# Changing a nanobody against chorismate mutase

Our target was chorismate mutase from Gloeobacterales.

Target sequence: MGWRLCGIRGATTVSDNGIATVEQAVLELLTTMQERNHFAASEISSAIFTTTPDLTTIFPSQVARKYLPGWEYVPLLDLAQLPVHGSLPSCIRVLLQVNCEKAQADIHHVYLRSAQNLRPDLL

Starting nanobody, numbered sequentially along the chain: QVQLQESGGGLVAAGGSLRLSCAASGNISDILVMGWYRQAPGKERELVASILAEISRNYADSVKGRFTISRDNAKNTVYLAMASLKPEDTAVYYCAAGRYGGDFESQKRPELYDYWGQGTQVTVSS

Predicted structure:
């Protein structure tokens, strides 16, 4: 089986817009994605984060770069989440593109805290 | 490749305090989570406290408010400060370290941890 690009999606929520609160949630999310899918940071081609407009204190990408080994070389973007009426607030989403040997159907997407409500069919 | 050495156990009266230390040495650059487990006679090993990426701390419900985990990165040492000790806290305490993190449910799984210390006995007398 050759190497291929796999997409891995994750989401979580925070209780407030505090820097430490956001840091802890991002670390929990990213490390859970790595644990459940067994990839190293060196295998990540890119990472795209979104935050809802109420999250204004820190970039999720800065958390990954500061605290996670090997993430200093990962290409990262932080984007604004579309503010659709009724959508989940205080939410951080991430899309990882990872070089892996797994089939896309075998990837474990990760939805933590209140973000579990986004994909109840994956529970 | 990673060695963990616990110290600080012993006998203490109920209500007393102890501080456990776990020194990590060897090829530690990949270690992301460190934690303390305990095993009482006749019981399964259980996670007591963990620290992820130096800043995210989690505790078992039975020890919240009484135990504090901390890390000194300069010494590559993790501590468990135990206060208001109860006879129920009597157990062998093990230091553990792993390359993966995750949420607290993941951190409770012994399989997350690649390296284990030999254990240090804590005995709390009534």
């Amino acid at each position: 089986m050759g190497w291929r690009l796999c997409g891995i999606r994750g989401a979580t929520t925070v209780s407030d817009n505090g820097i430490a609160t956001v840091e802890q949630a991002v670390l929990e999310l990213l490390t859970t994605m790595q644990e459940r899918n067994h990839f190293a940071a060196s295998e990540i081609s890119s990472a795209i984060f979104t935050t809802t407009p109420d999250l204004t204190t820190i970039f999720p990408s800065q958390v990954a770069r500061k605290y996670l080994p090997g993430w200093e070389y990962v290409p990262l973007l932080d984007l604004a989440q579309l503010p659709v009426h009724g959508s989940l607030p205080s939410c951080i989403r991430v899309l990882l593109q990872v070089n892996c040997e797994k089939a896309q159907a075998d990837i474990h997407h990760v939805y933590l805290r209140s973000a579990q409500n986004l994909r109840p069919d994956l529970l | 490749q990673v060695q963990l050495q616990e110290s600080g156990g012993g006998l203490v009266a109920a209500g007393g305090s102890l501080r456990l230390s776990c020194a990590a040495s060897g090829n530690i650059s990949d270690i992301l989570v460190m934690g303390w487990y305990r095993q009482a006679p006749g019981k399964e090993r259980e996670l007591v406290a963990s620290i992820l990426a130096e800043i995210s701390r989690n505790y078992a419900d039975s020890v919240k408010g009484r135990f504090t985990i901390s890390r000194d990165n300069a010494k590559n040492t993790v501590y468990l400060a135990m206060a208001s000790l109860k006879p129920e806290d009597t157990a062998v305490y093990y230091c553990a370290a792993g390359r993966y993190g995750g949420d607290f449910e993941s951190q409770k799984r012994p399989e997350l941890y690649d390296y284990w210390g030999q254990g240090t006995q804590v005995t709390v007398s009534s």

All structures and shifts in binding were predicted by computation, and none was confirmed by measurement.

## 1. D103T

We began in the nanobody's CDR3 with D103T. The aspartate formed a salt bridge with target R36 and a backbone hydrogen bond to target T32, but it also lay against target E28, another negative charge.

So, D103T versus the starting design: the candidate was predicted to bind tighter, and it became our baseline. The threonine kept the backbone bond and rested against target E28 and L112. Relief from charge repulsion probably outweighed the lost salt bridge.

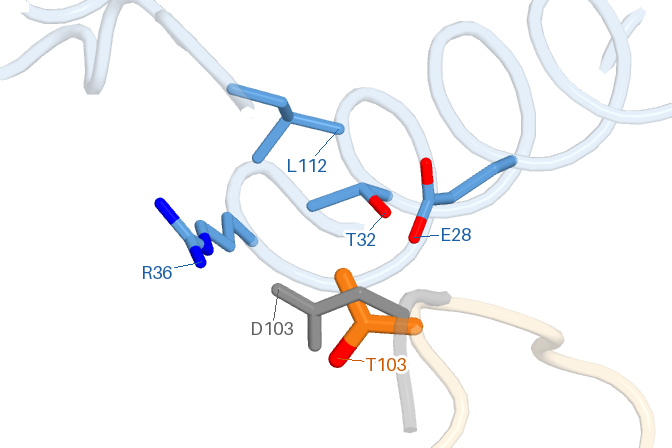
D103T beside target E28, T32, R36 and L112, with the old side chain in gray, the new one in orange and target residues in blue. Each close-up shows one of several predicted models, with close polar atoms joined by dashes; the text counts only contacts that most of the models share.

## 2. S29M

Next came S29M in CDR1, where the serine only grazed target P69.

This candidate's predicted binding was on par with the baseline's, and we kept the serine. Methionine also just brushed P69, so the longer side chain apparently found little to hold.

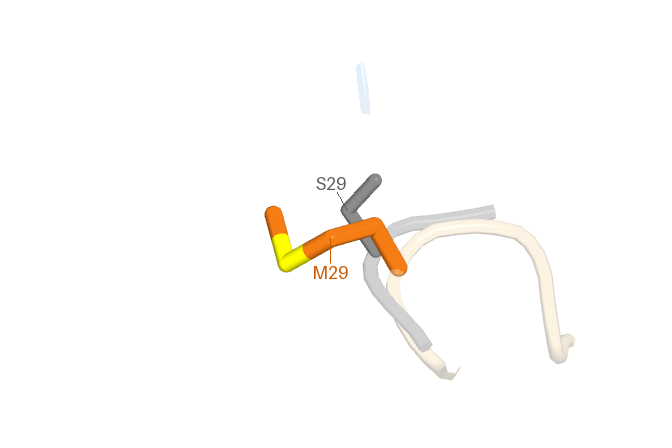
S29M, with no target residue near enough to be drawn.

## 3. Y100R/L112G

Y100R/L112G altered CDR3 twice. The nanobody's Y100 lay across target Q34, E35 and H38, while its own L112 leaned on target E35.

Carrying this pair, the modelled complex appeared less stable than the baseline, and both changes were dropped. Neither new residue held a consistent contact, and the salt bridge from nanobody R109 to target E35 disappeared too. Lost packing around E35 was a likely cause, though we could not divide the cost between the changes.

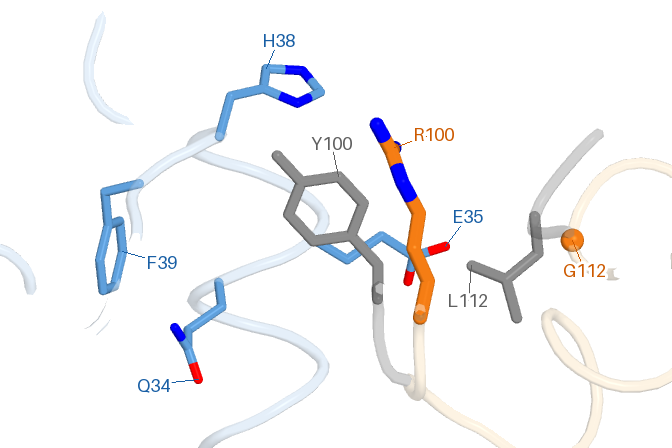
Y100R/L112G with target Q34, E35, H38 and F39.

## 4. L32N

L32N put a polar amide into CDR1, replacing a leucine that in the current baseline rested on target P69.

The nanobody with L32N came out as a stronger predicted hit, and the change was carried forward. The asparagine sat against target T31 and hydrogen-bonded to target Q34. An amide can both donate and accept hydrogen bonds, which plausibly suited this polar stretch of helix.

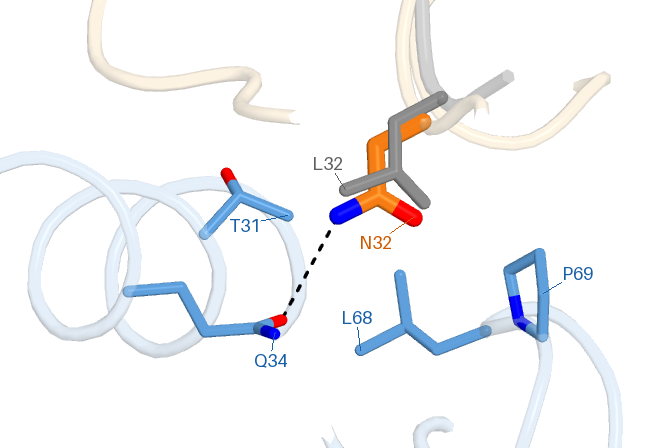
L32N with target T31, Q34, L68 and P69.

## 5. I55V/S56T

In CDR2, I55V/S56T took a carbon from one side chain and added one to its neighbor. I55 touched target E23, L27 and Y67, while S56 hardly reached target Q24.

Set against the baseline, this candidate was computed to bind tighter, so both changes stayed. The valine held on to target L27 and Y67 but no longer met E23, and the threonine settled against Q24. The pair may have fitted the helical surface more closely, although either change could have supplied the gain.

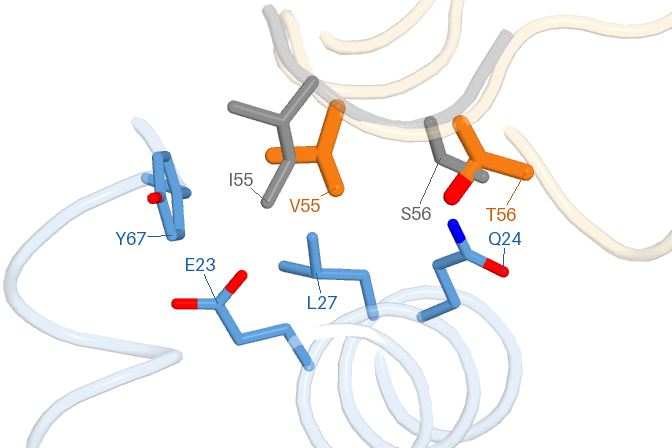
I55V/S56T with target E23, Q24, L27 and Y67.

## 6. L52W/S106K

L52W/S106K spanned two loops. In CDR2, L52 nestled against target L27 and T31, and in CDR3, S106 hydrogen-bonded to target E35.

Here predicted binding was far weaker than that of the baseline, which stood. The candidate could not be placed reliably on the target, leaving us no new contacts to read. Tryptophan may have overfilled the leucine's space, or lysine, despite its complementary charge, may have been too long to replace the serine's bond.

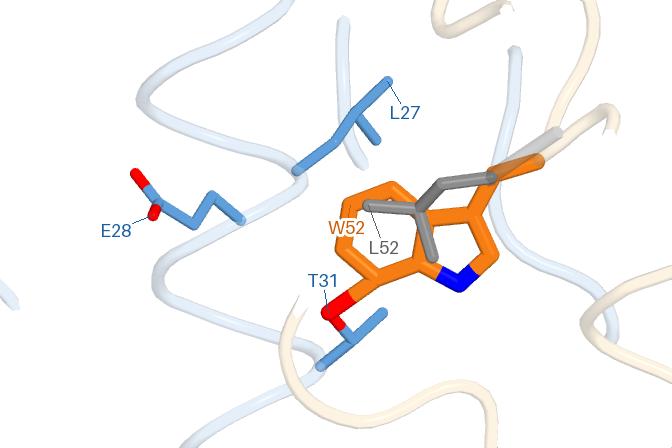
The L52W change with target L27, E28 and T31.

## 7. Y100R

Y100R then appeared alone, replacing the CDR3 tyrosine that covered target Q34, E35 and H38.

With this change, the predicted complex looked far less stable than the baseline, so the tyrosine remained. No dependable binding arrangement emerged. Arginine might have seemed a natural partner for target E35, but this result, together with candidate 3, suggested that the patch favored a broad aromatic ring over a flexible positive charge.

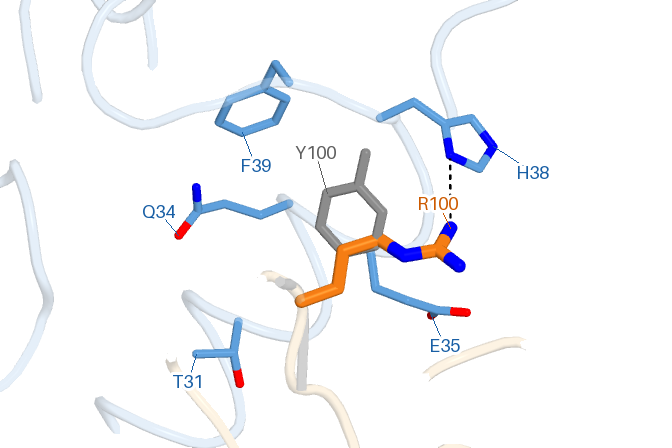
Y100R with target T31, Q34, E35, H38 and F39.

## 8. V55M

Back in CDR2, V55M replaced the valine lying against target L27 and Y67.

The nanobody with V55M was a weaker predicted hit than the baseline and was set aside. Methionine still touched target L27 and Y67, and it reached A20, E23 and Q24 as well. Touching more of the target therefore did not help. Perhaps confining a flexible chain against partly polar surface cost more than it returned.

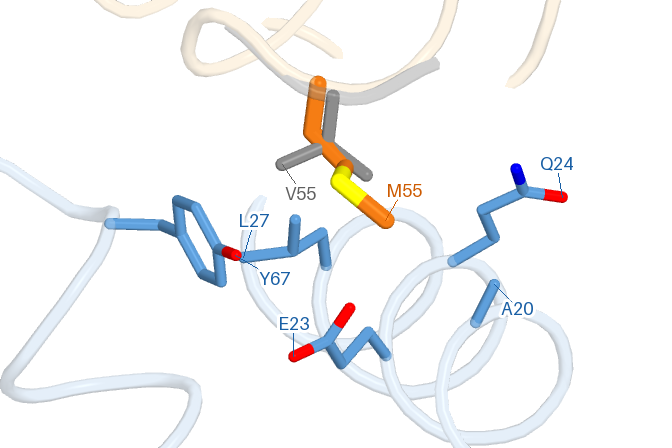
V55M with target A20, E23, Q24, L27 and Y67.

## 9. G102V

G102V added a branched side chain to CDR3, where the glycine made a backbone hydrogen bond to target T31.

So, G102V versus the baseline: the candidate was predicted to bind far more weakly, and we kept the glycine. Its position on the target was uncertain. Glycine lets a backbone approach closely and adopt angles that other residues resist, so valine probably crowded the target helix or distorted the loop.

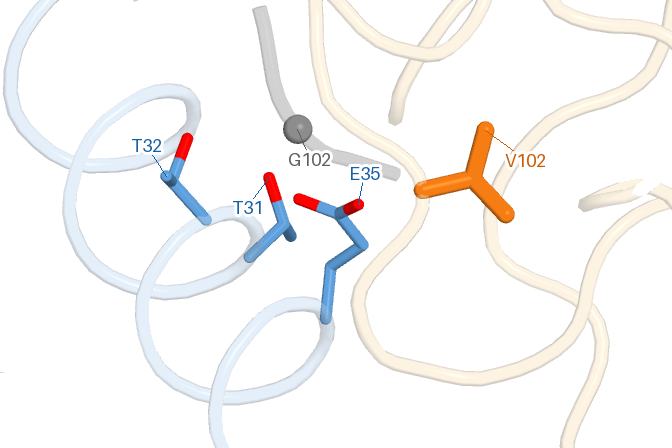
G102V laid onto the baseline's pose, with target T31, T32 and E35.

## 10. T56N

T56N exchanged one polar CDR2 residue for another, at the threonine resting on target Q24.

This candidate's computed binding was about level with the baseline's, and the threonine stayed. Asparagine maintained the contact with Q24 and added a hydrogen bond to its backbone. That bond may only have repaid the cost of taking the polar groups out of water.

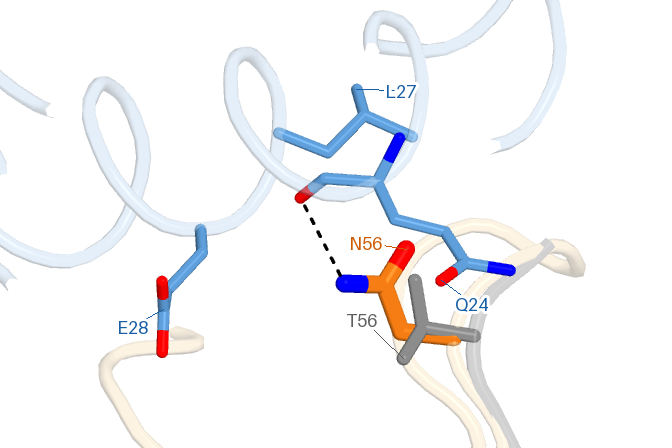
T56N with target Q24, L27 and E28.

## 11. A53M

A53M lengthened a small CDR2 side chain that was tucked against target L27 and Y67.

Carrying A53M, the modelled complex appeared less stable than the baseline, and the change was discarded. The methionine lay on target L68 and P69 instead. It seemed too long for the alanine's niche, and its new partners apparently did not make up for the old ones.

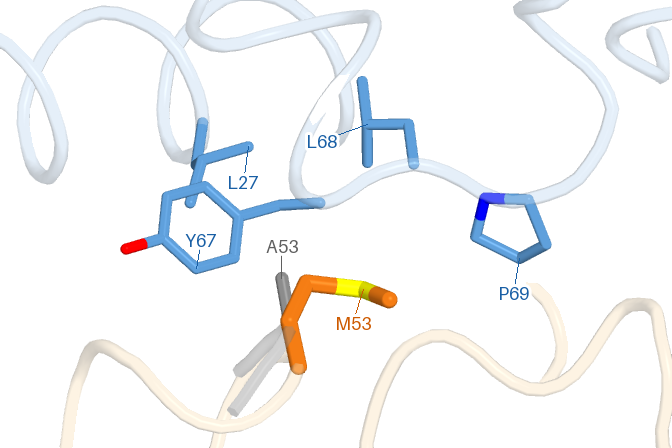
A53M with target L27, Y67, L68 and P69.

## 12. I31V

In CDR1, I31V trimmed an isoleucine that only skimmed target P69.

The prediction made this nanobody a comparable hit to the baseline, so the isoleucine was retained. Valine had the same glancing contact, suggesting that the missing carbon had contributed little to the interface.

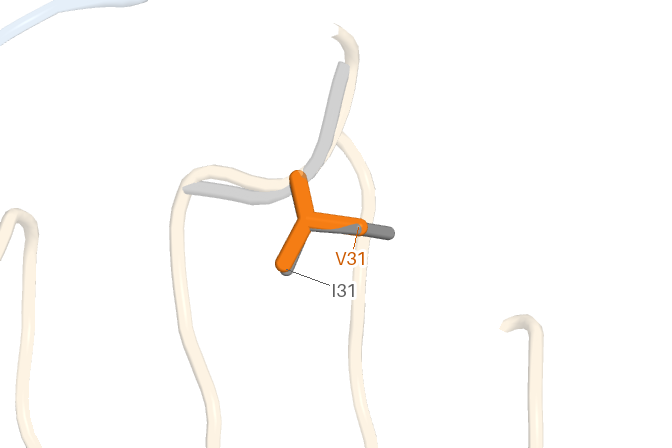
I31V, with no target residue close enough to appear.

## 13. Y100V/G102N

Y100V/G102N returned us to CDR3. The tyrosine spanned target Q34, E35 and H38, and the glycine's backbone bonded to target T31.

Compared with the baseline, this candidate was expected to bind far more weakly, and neither change survived. There was no trustworthy model of how it bound. We could not separate the effects, but the result fitted the earlier suggestions that the nanobody needed a ring at 100 and no side chain at 102.

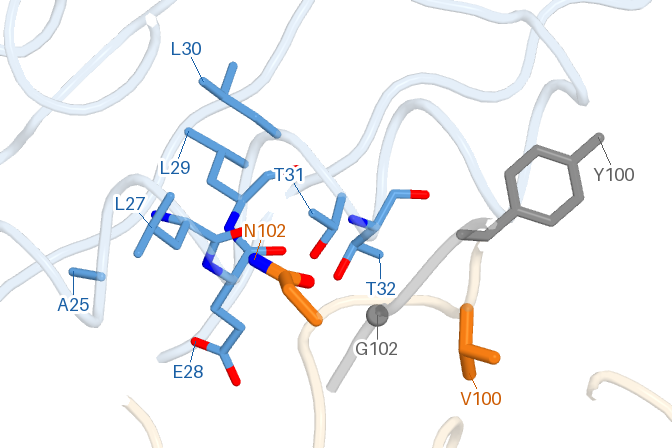
Y100V/G102N laid onto the baseline's pose, with target A25, L27, E28, L29, L30, T31 and T32.

## 14. T103H/R109H

T103H/R109H placed two histidines in CDR3. T103 touched target E28 and L112 and made a backbone hydrogen bond to T32, while R109 formed a salt bridge with target E35.

Predicted binding for this pair fell far below that of the baseline, which was unchanged. H103 made only faint contact with target E28 and T32, and H109 had no lasting partner. The ring may have fitted poorly in the threonine's place, and histidine, shorter than arginine and mostly neutral, was an unlikely substitute in the salt bridge. Either change could have dominated.

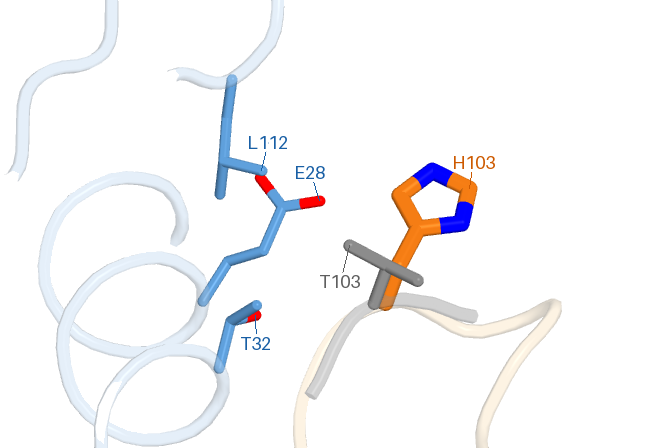
The T103H change with target E28, T32 and L112.

## 15. A53V/V55W

A53V/V55W enlarged two CDR2 residues that both sat against target L27 and Y67.

With both changes, the computed complex appeared far less stable than the baseline, and neither was adopted. The nanobody found no convincing placement. Crowding was a reasonable explanation, since methionine had been unfavorable at each position separately, though we could not assign it to one change.

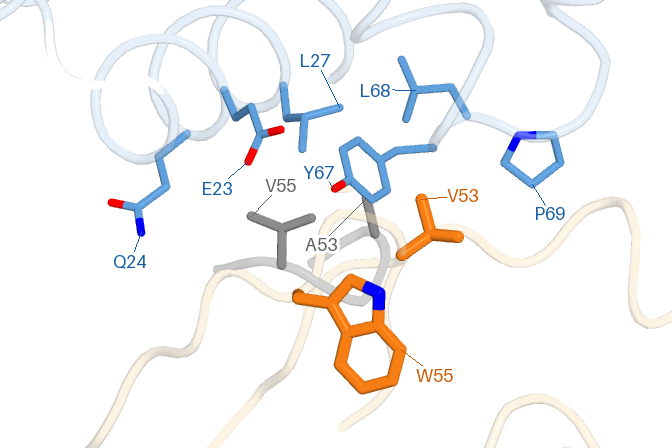
A53V/V55W laid onto the baseline's pose, with target E23, Q24, L27, Y67, L68 and P69.

## 16. S29G/Y113W

S29G/Y113W paired CDR1 with CDR3. S29 lightly brushed target P69, and Y113 had no persistent contact with the target.

This nanobody was a stronger predicted hit than the baseline, and both changes were kept. G29 still only grazed target P69, and W113 gained no regular partner. Meanwhile, target E35 lost its salt bridge with nanobody R109 and its packing with nanobody L112. The contacts did not explain the gain, and neither change could be credited alone.

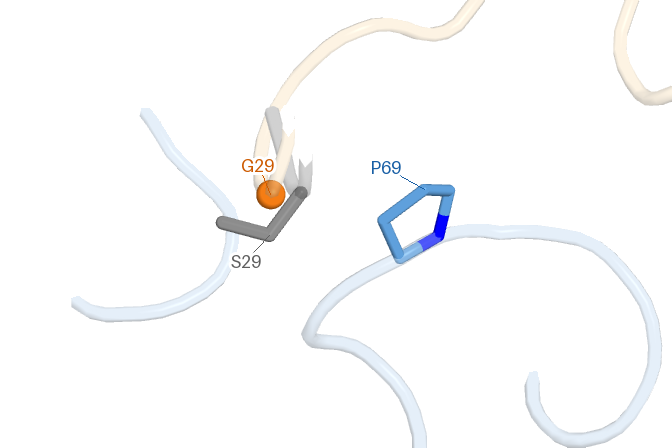
The S29G change with target P69.

## What this target wanted from a binder

The best design was candidate 16, carrying S29G/L32N/I55V/S56T/D103T/Y113W. It was predicted to bind far better than the starting nanobody, and its interface was modelled with confidence.

Final sequence: QVQLQESGGGLVAAGGSLRLSCAASGNIGDINVMGWYRQAPGKERELVASILAEVTRNYADSVKGRFTISRDNAKNTVYLAMASLKPEDTAVYYCAAGRYGGTFESQKRPELWDYWGQGTQVTVSS

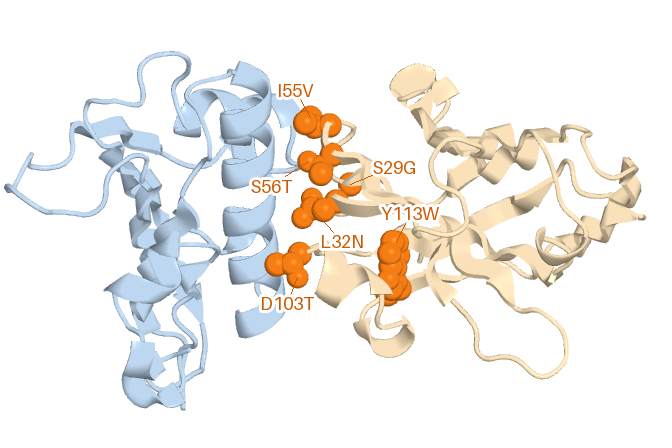
The whole final complex, with the target in pale blue, the nanobody in pale orange and side chains that differ from the start as orange spheres.

Around target L27 and Y67, the predictions favored modestly sized hydrophobic residues in CDR2: L52, A53 and V55. Beside them, nanobody E54 also rested on Y67, and position 56 met target Q24 about equally well with threonine or asparagine.

Along the target's stretch from E28 to H38, they favored a nanobody with an aromatic tyrosine at 100, a glycine at 102 bonding through its backbone to target T31, and a small neutral threonine at 103 beside target E28. Uncharged polar groups completed the interface, with nanobody N32 hydrogen-bonding to target Q34 and nanobody S106 to target E35. Nanobody positions 29 and 31 stayed at the margin, and the best design managed without the R109 salt bridge.

The predictions argued against a negative charge facing target E28, extra bulk at nanobody positions 53 and 55, and replacing Y100 or G102. They also disfavored L52W/S106K and T103H/R109H, which were tried only as pairs. Overall, they favored a close fit and neutral polar partners over longer side chains or added charge.